Client: The target is the probable nicotinate-nucleotide adenylyltransferase from Buchnera aphidicola subsp. Acyrthosiphon pisum.

Target sequence: MKKLCAIFGGNFDPIHYGHINLAEKLAKDISIKKIILLPNNYPPHRNKTQTSISDKIKMIKLAIHNNPLFEISYLETKKNNIFYTIDTLKKIRKKISHLEPLCFIIGEDNLQTFYLWKNWREILLYSHLLIYPRKHKKQKNDELEKWIHSNTVYDCNLLHKQPCGLIFFSHAPCINISSSRIRKNYFYGKNSHSLLPSIVNNYILLKKLYYTNQ

Starting minibinder: STDYFDQYSDEELRNLIIAFLGSLKGMTEAQARAKIKGFSYEELKAELRSVLRDFFGPEFDNELN

Predicted starting complex, target first:
């Protein structure tokens, strides 16, 4: 059986148990061999400081230390670049066998606006989509809904049998942890120790991260 | 030039060193405390820098500026 890998994109500012526990649950339920974390370096809102991509990467490295499930990709880390998922997936597909199954992990919230993504219909030429539960506002788009329906499967074993082209909705529980809440906790001096790995907390304290308004 | 770690007390440096040795090198709290027992403030700063540099690589010092 070919080894299924999955790409998990995000800001990871900071990485927390909402990311880690979700990824581990998905990997267990679907038999994913490797989760590739794909941090981005998007600029902040104009009136807020941005956590450096270097600090985000270091927090990820600490969080996944000694965990062979996880790797980091640096494909979306260049400052002042706009990265489109379709282009990143093309790069990843060039590096792996065209026969190896690949999932791209997104939340249900991001799926609602997937029709706004560059070349969104072509994403299934390079990967499967693995959708996890997330609180969201339903948005109606007939073309997107038809495309989702046409490509959705209900047996996760099918994700292993071909390299791309399928949409699968996970039954993983909705995890109510957000980086935004954690950043606010640090700003107000509130405890976040149960929400992220202790070593990540120690890095945040070491670098004095999130003590300014974000 | 000013050392980034000068903003931390002796106790804060000890706590950080213990945490990083535990997480990154598998030391128990007792082992980590024993390793740094009797360290001067300057030795504590050097140890914390060494532990972080060993894990993140030599360019980490430049990122503390």
């Amino acid at each position: 059986m070919k080894k299924l890998c999955a790409i998990f994109g995000g800001n990871f500012d900071p990485i927390h148990y909402g990311h880690i526990n979700l990824a581990e649950k998905l990997a267990k339920d679907i038999s994913i061999k490797k989760i590739i974390l794909l941090p981005n370096n998007y600029p902040p809102h104009r009136n807020k400081t941005q956590t450096s991509i270097s600090d985000k990467i270091k927090m990820i490295k600490l969080a996944i230390h000694n965990n062979p499930l996880f790797e980091i990709s640096y494909l979306e880390t260049k400052k002042n670049n706009i990265f489109y998922t379709i282009d990143t997936l093309k790069k990843i597909r060039k590096k792996i066998s065209h026969l190896e199954p690949l999932c791209f992990i997104i939340g249900e919230d991001n799926l609602q606006t997937f029709y706004l993504w560059k070349n969104w219909r072509e994403i299934l030429l390079y990967s499967h989509l693995l959708i996890y539960p997330r609180k969201h506002k339903k948005q109606k788009n007939d073309e997107l809904e038809k495309w989702i329906h046409s490509n959705t499967v209900y047996d996760c074993n099918l994700l292993h049998k071909q390299p791309c082209g399928l949409i699968f909705f996970s039954h993983a529980p909705c995890i109510n942890i957000s980086s935004s809440r954690i950043r606010k906790n640090y700003f107000y001096g509130k405890n976040s120790h149960s929400l992220l790995p202790s070593i990540v907390n120690n890095y945040i304290l070491l670098k004095k991260l999130y003590y300014t308004n974000q | 030039s000013t050392d980034y770690f000068d903003q931390y007390s002796d106790e804060e440096l000890r706590n950080l060193i213990i945490a990083f040795l535990g997480s990154l090198k598998g030391m128990t709290e007792a082992q980590a405390r024993a390793k740094i027992k009797g360290f001067s403030y300057e030795e504590l700063k050097a140890e914390l820098r060494s532990v972080l540099r060993d894990f993140f690589g030599p360019e980490f010092d430049n990122e503390l500026n």

Consultant: All structures and binding effects here are computed, not measured.

Client: In the first round, does the Y4->F/F20->T variant retain less affinity than the starting template?

Consultant: Yes, it is predicted to retain far less, and no reliable complex emerges. The template's loop residue Y4 hydrogen-bonds to the backbone of target L206, while F20, in helix 1, rests against target L62, I199, N202 and L206. Losing that broad ring may matter, but either substitution could be responsible.

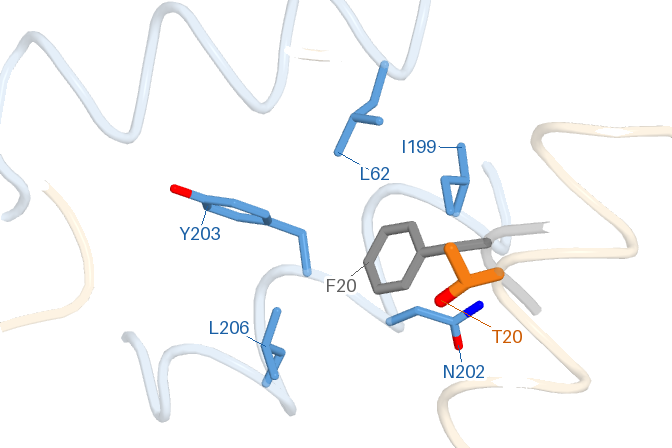
F20->T beside target L62, I199, N202, Y203 and L206, with the old side chain gray, the new orange and target residues blue. Throughout, dashed lines are the polar contacts of just the one model drawn; some don't hold up in repeat predictions, and the text doesn't count them.

Client: With F20->G alone, would the binder lose its grip?

Consultant: Yes, its modelled grip loosens sharply. Glycine only grazes target I199 and N202. Binder L24 picks up I199, but A19 leaves N202 and Y8 loses its hydrogen bond to L205. The ring apparently fills a largely hydrophobic patch and steadies neighboring contacts.

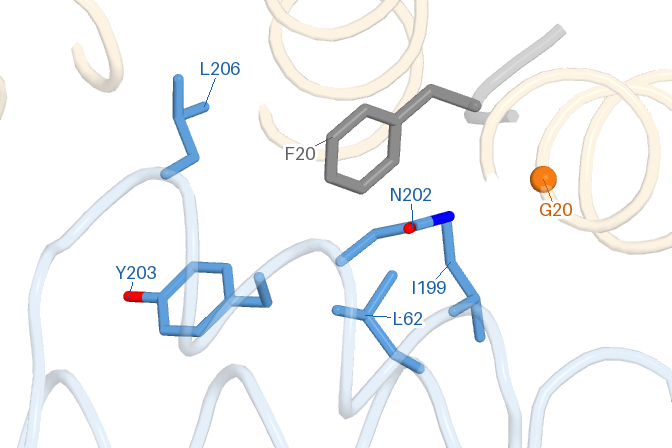
F20->G with target L62, I199, N202, Y203 and L206.

Client: How would A19->W change the interaction?

Consultant: It is predicted to weaken it greatly, leaving no trustworthy binding mode. Alanine in helix 1 sits against target N202, where there may be too little room for tryptophan.

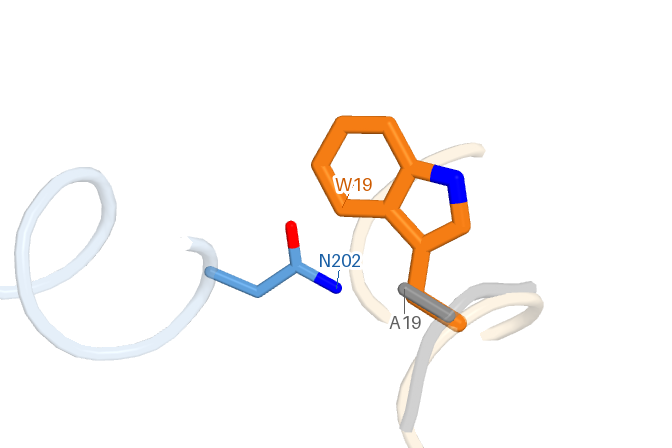
A19->W beside target N202.

Client: True or false: Q7->W/L24->W would outperform the template.

Consultant: False, it is expected to underperform badly, with no dependable placement. Binder Q7, in the loop, touches target K208. L24, in helix 1, contacts target L62 and H65 and hydrogen-bonds to H65 through its backbone. Either tryptophan might disturb the fit.

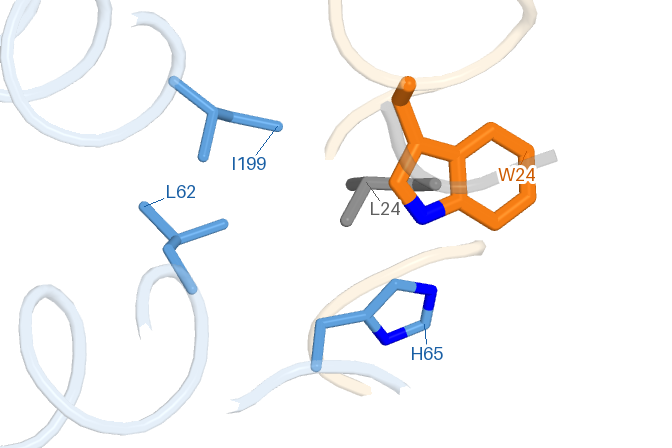
L24->W with target L62, H65 and I199.

Client: If we make Q7->N/F56->H, do we lose affinity?

Consultant: Yes, predicted affinity falls steeply, and the binding mode becomes uncertain. Asparagine shortens the side chain facing target K208. F56, in helix 3, lies against target K58, L62 and Y203, a surface that probably suits phenylalanine better than polar histidine. The two effects cannot be separated.

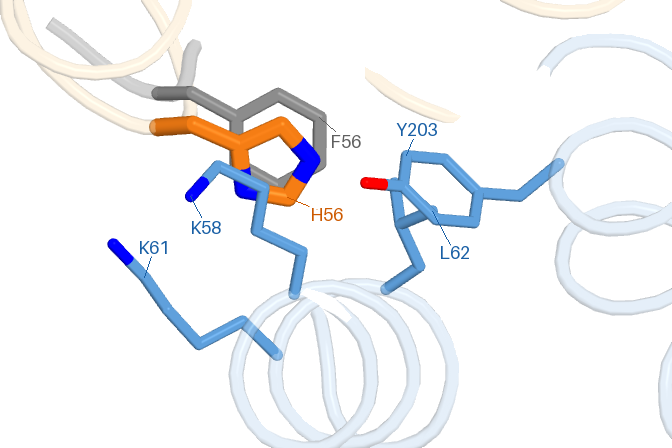
F56->H with target K58, K61, L62 and Y203.

Client: Is binding lost with Q7->H?

Consultant: Yes, computed binding declines, though less severely. Glutamine lies against target K208, whereas histidine hardly reaches it. Glutamine's length and flexibility may help it follow the lysine.

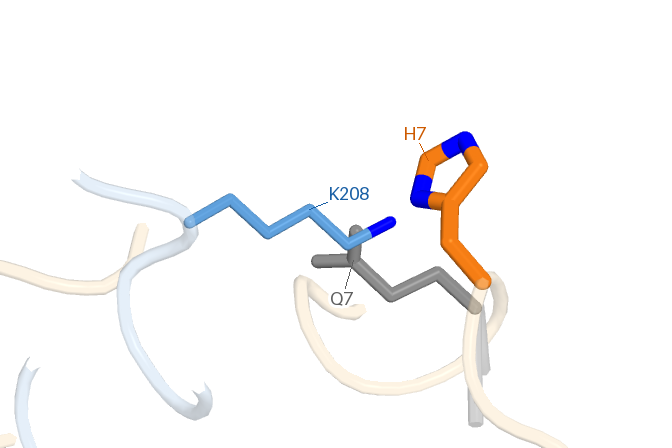
Q7->H beside target K208.

Client: Does F5->L/E63->D retain less affinity than the template?

Consultant: No, it is predicted to hold more, and becomes the new template. In the loop, L5 only brushes target L206, which F5 pressed against. In helix 4, D63 keeps the salt bridge to target K58 but gives up glutamate's hydrogen bond to S54. Binder Y4 gains a hydrogen bond to the K207 backbone, while F20 leaves L62 and L52 eases off L206. These mostly reduced contacts do not readily explain the gain, and neither substitution can be credited alone.

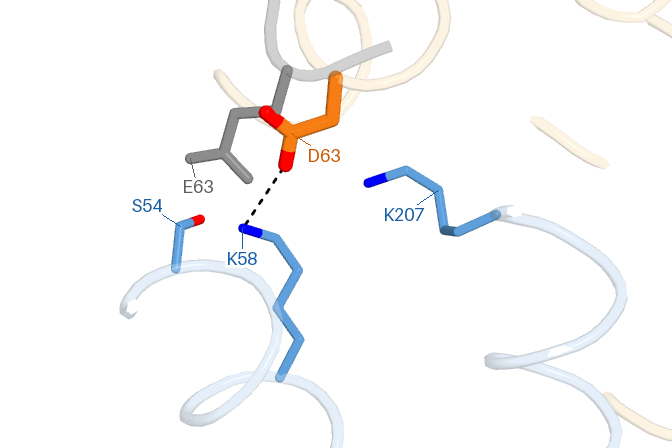
E63->D with target S54, K58 and K207.

Client: Would S23->K/L52->S loosen the new template's grip?

Consultant: Yes, drastically in the prediction, which finds no credible arrangement. S23, in helix 1, touches target I199 and hydrogen-bonds through its backbone to H65, so a long, charged lysine may crowd it. L52, in helix 3, only skims target L206, but serine there could weaken the binder's core.

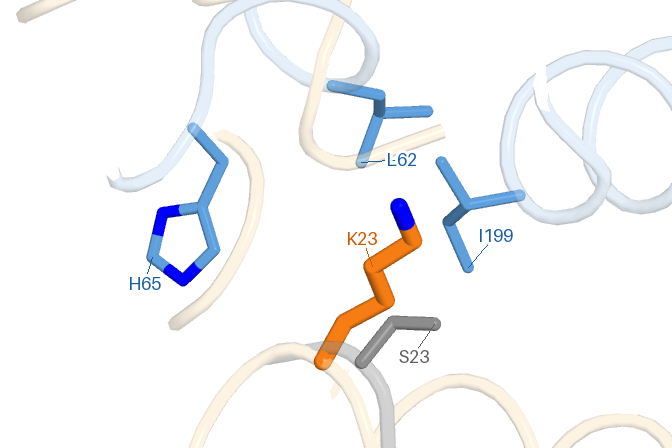
S23->K, overlaid on the template's pose, with target L62, H65 and I199.

Client: How would L48->G/F60->E change the interaction?

Consultant: It is expected to weaken it severely, with no convincing complex. L48 has little contact with target L206, but glycine could destabilize helix 3. F60, in helix 4, leans on target K58. Glutamate could in principle pair with that lysine, but it removes a broad nonpolar surface.

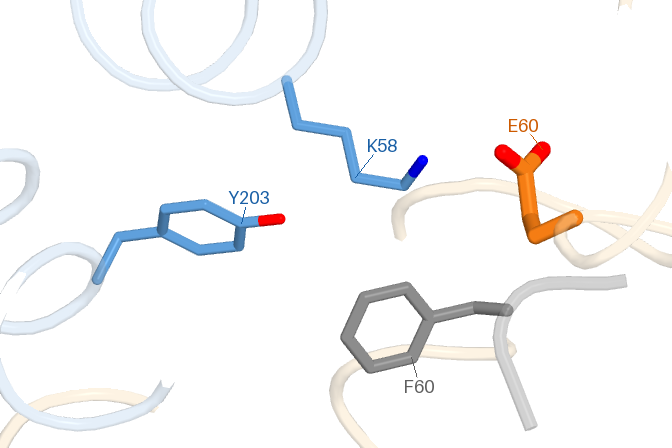
F60->E, overlaid on the template's pose, with target K58 and Y203.

Client: True or false: Y8->E/A19->L would outperform the template.

Consultant: False, it is predicted to fall far short. The binder's loop residue Y8 hydrogen-bonds to the backbone of target L205 and L206 and rests on L206 and K208. Glutamate trades all this for a salt bridge to K208, while L19 keeps alanine's contact with N202. Binder Y4 loses its hydrogen bonds and F20 leaves L206, despite new packing from Y4, L16 and L48. The loop seems to lose its anchoring, though L19 may contribute.

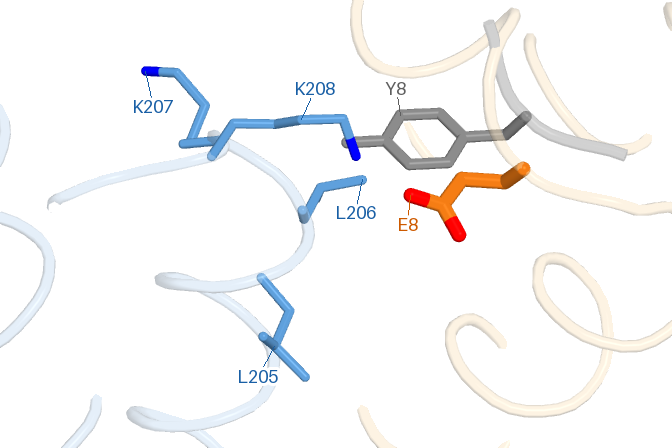
Y8->E with target L205, L206, K207 and K208.

Client: If we make L16->I/F20->Y, do we lose affinity?

Consultant: Yes, modelled affinity drops heavily. In helix 1, L16 packs against target L206, but I16 scarcely touches it. Y20 reaches target L62 and hydrogen-bonds to the Y203 backbone, yet also leaves L206, and binder Y8 slips off K208. The new bond apparently cannot offset the poorer covering of L206.

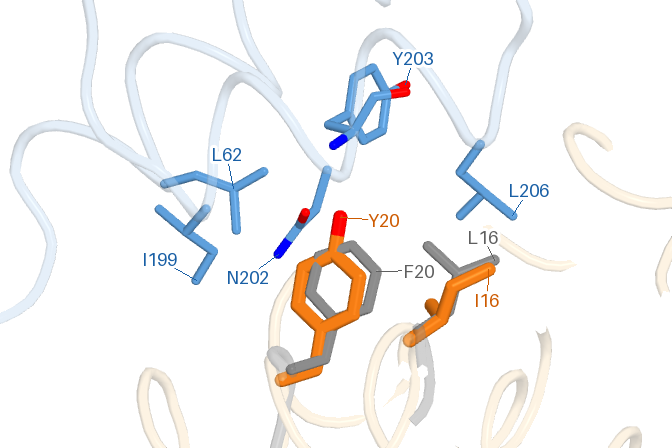
F20->Y and L16->I with target L62, I199, N202, Y203 and L206.

Client: Is binding lost with L24->Q/L64->F?

Consultant: Yes, predicted binding declines greatly, with no reliable placement. Glutamine puts a polar group where leucine meets target L62 and H65. L64, in helix 4, touches target L206 in this template, and phenylalanine may be too bulky there.

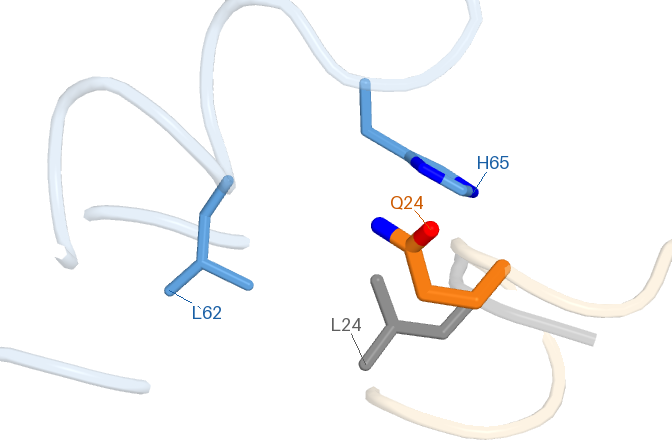
L24->Q, overlaid on the template's pose, with target L62 and H65.

Client: Does L24->A/L64->P retain less affinity?

Consultant: Yes, far less by prediction, and again no clear complex forms. Alanine probably falls short of target L62 and H65, while proline may distort the end of helix 4 near target L206.

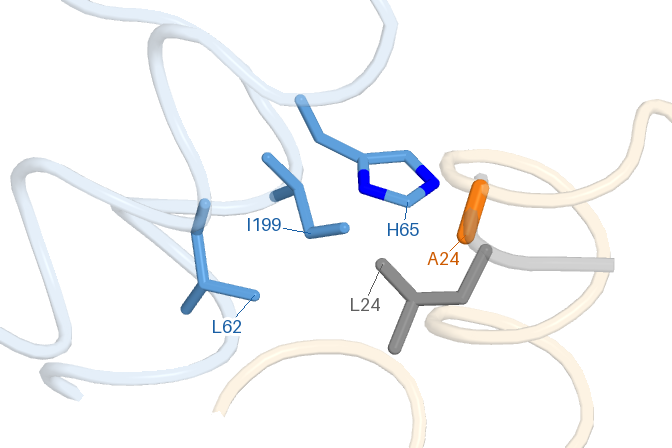
L24->A with target L62, H65 and I199.

Client: With L24->Q/F60->M, would the binder lose its grip?

Consultant: Yes, its computed grip loosens dramatically, and its position is uncertain. Methionine replaces the ring against target K58, and glutamine again replaces leucine against L62 and H65. Every variant altering L24 fares poorly, suggesting leucine's size and nonpolar character matter, although each carries a second substitution.

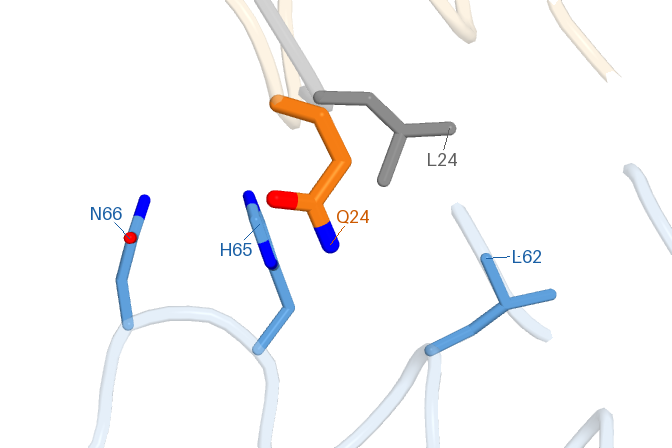
L24->Q, overlaid on the template's pose, with target L62, H65 and N66.

Client: How would L16->F change the interaction?

Consultant: It is predicted to strengthen it, so the substitution is kept. Leucine contacts only target L206, whereas phenylalanine covers L205 as well. The larger ring plausibly buries more of this hydrophobic pair.

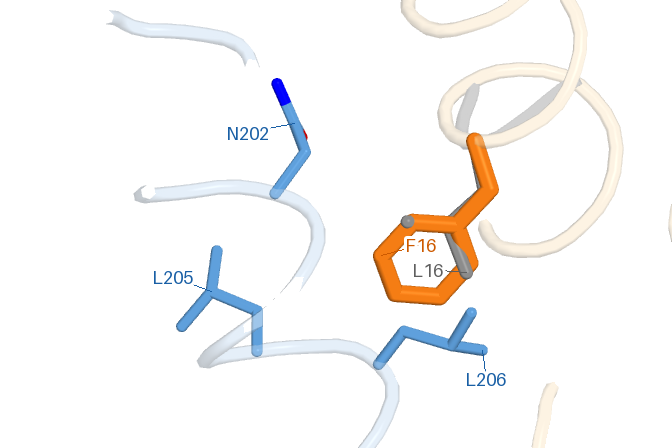
L16->F with target N202, L205 and L206.

Client: Which design is best overall?

Consultant: The one carrying F5->L/L16->F/E63->D, which has a confidently modelled interface and is predicted to bind far better than the start.

Final sequence: STDYLDQYSDEELRNFIIAFLGSLKGMTEAQARAKIKGFSYEELKAELRSVLRDFFGPEFDNDLN

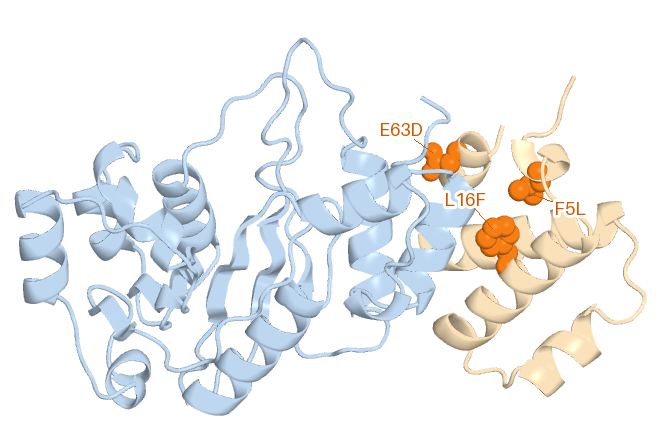
The final complex, with the target pale blue, the binder pale orange and side chains differing from the start as orange spheres.

Client: What does this target want from a binder?

Consultant: The predictions favor nonpolar cover around target L206. Phenylalanine at binder position 16 spans L205 and L206, and another at 20 meets I199, N202 and L206. Both preferences rest on single substitutions, as do those for small alanine at 19 and flexible glutamine at 7, which hydrogen-bonds to target K208 in the final model.

With less certainty, they favor keeping binder Y4 and Y8 for hydrogen bonds to the target backbone, small S23 against I199, and L24 against L62 and H65. Binder F56, F60 and the unvaried F55 cover the surface around target K58, K61 and L62. An acidic residue at 63 pairs with K58, although D63 also lies near the like-charged target D55.

The predictions argue against shrinking F20 or putting tryptophan at 19. Paired substitutions also caution against replacing L24, making core leucines small or polar, and trading aromatic packing for an isolated salt bridge or hydrogen bond.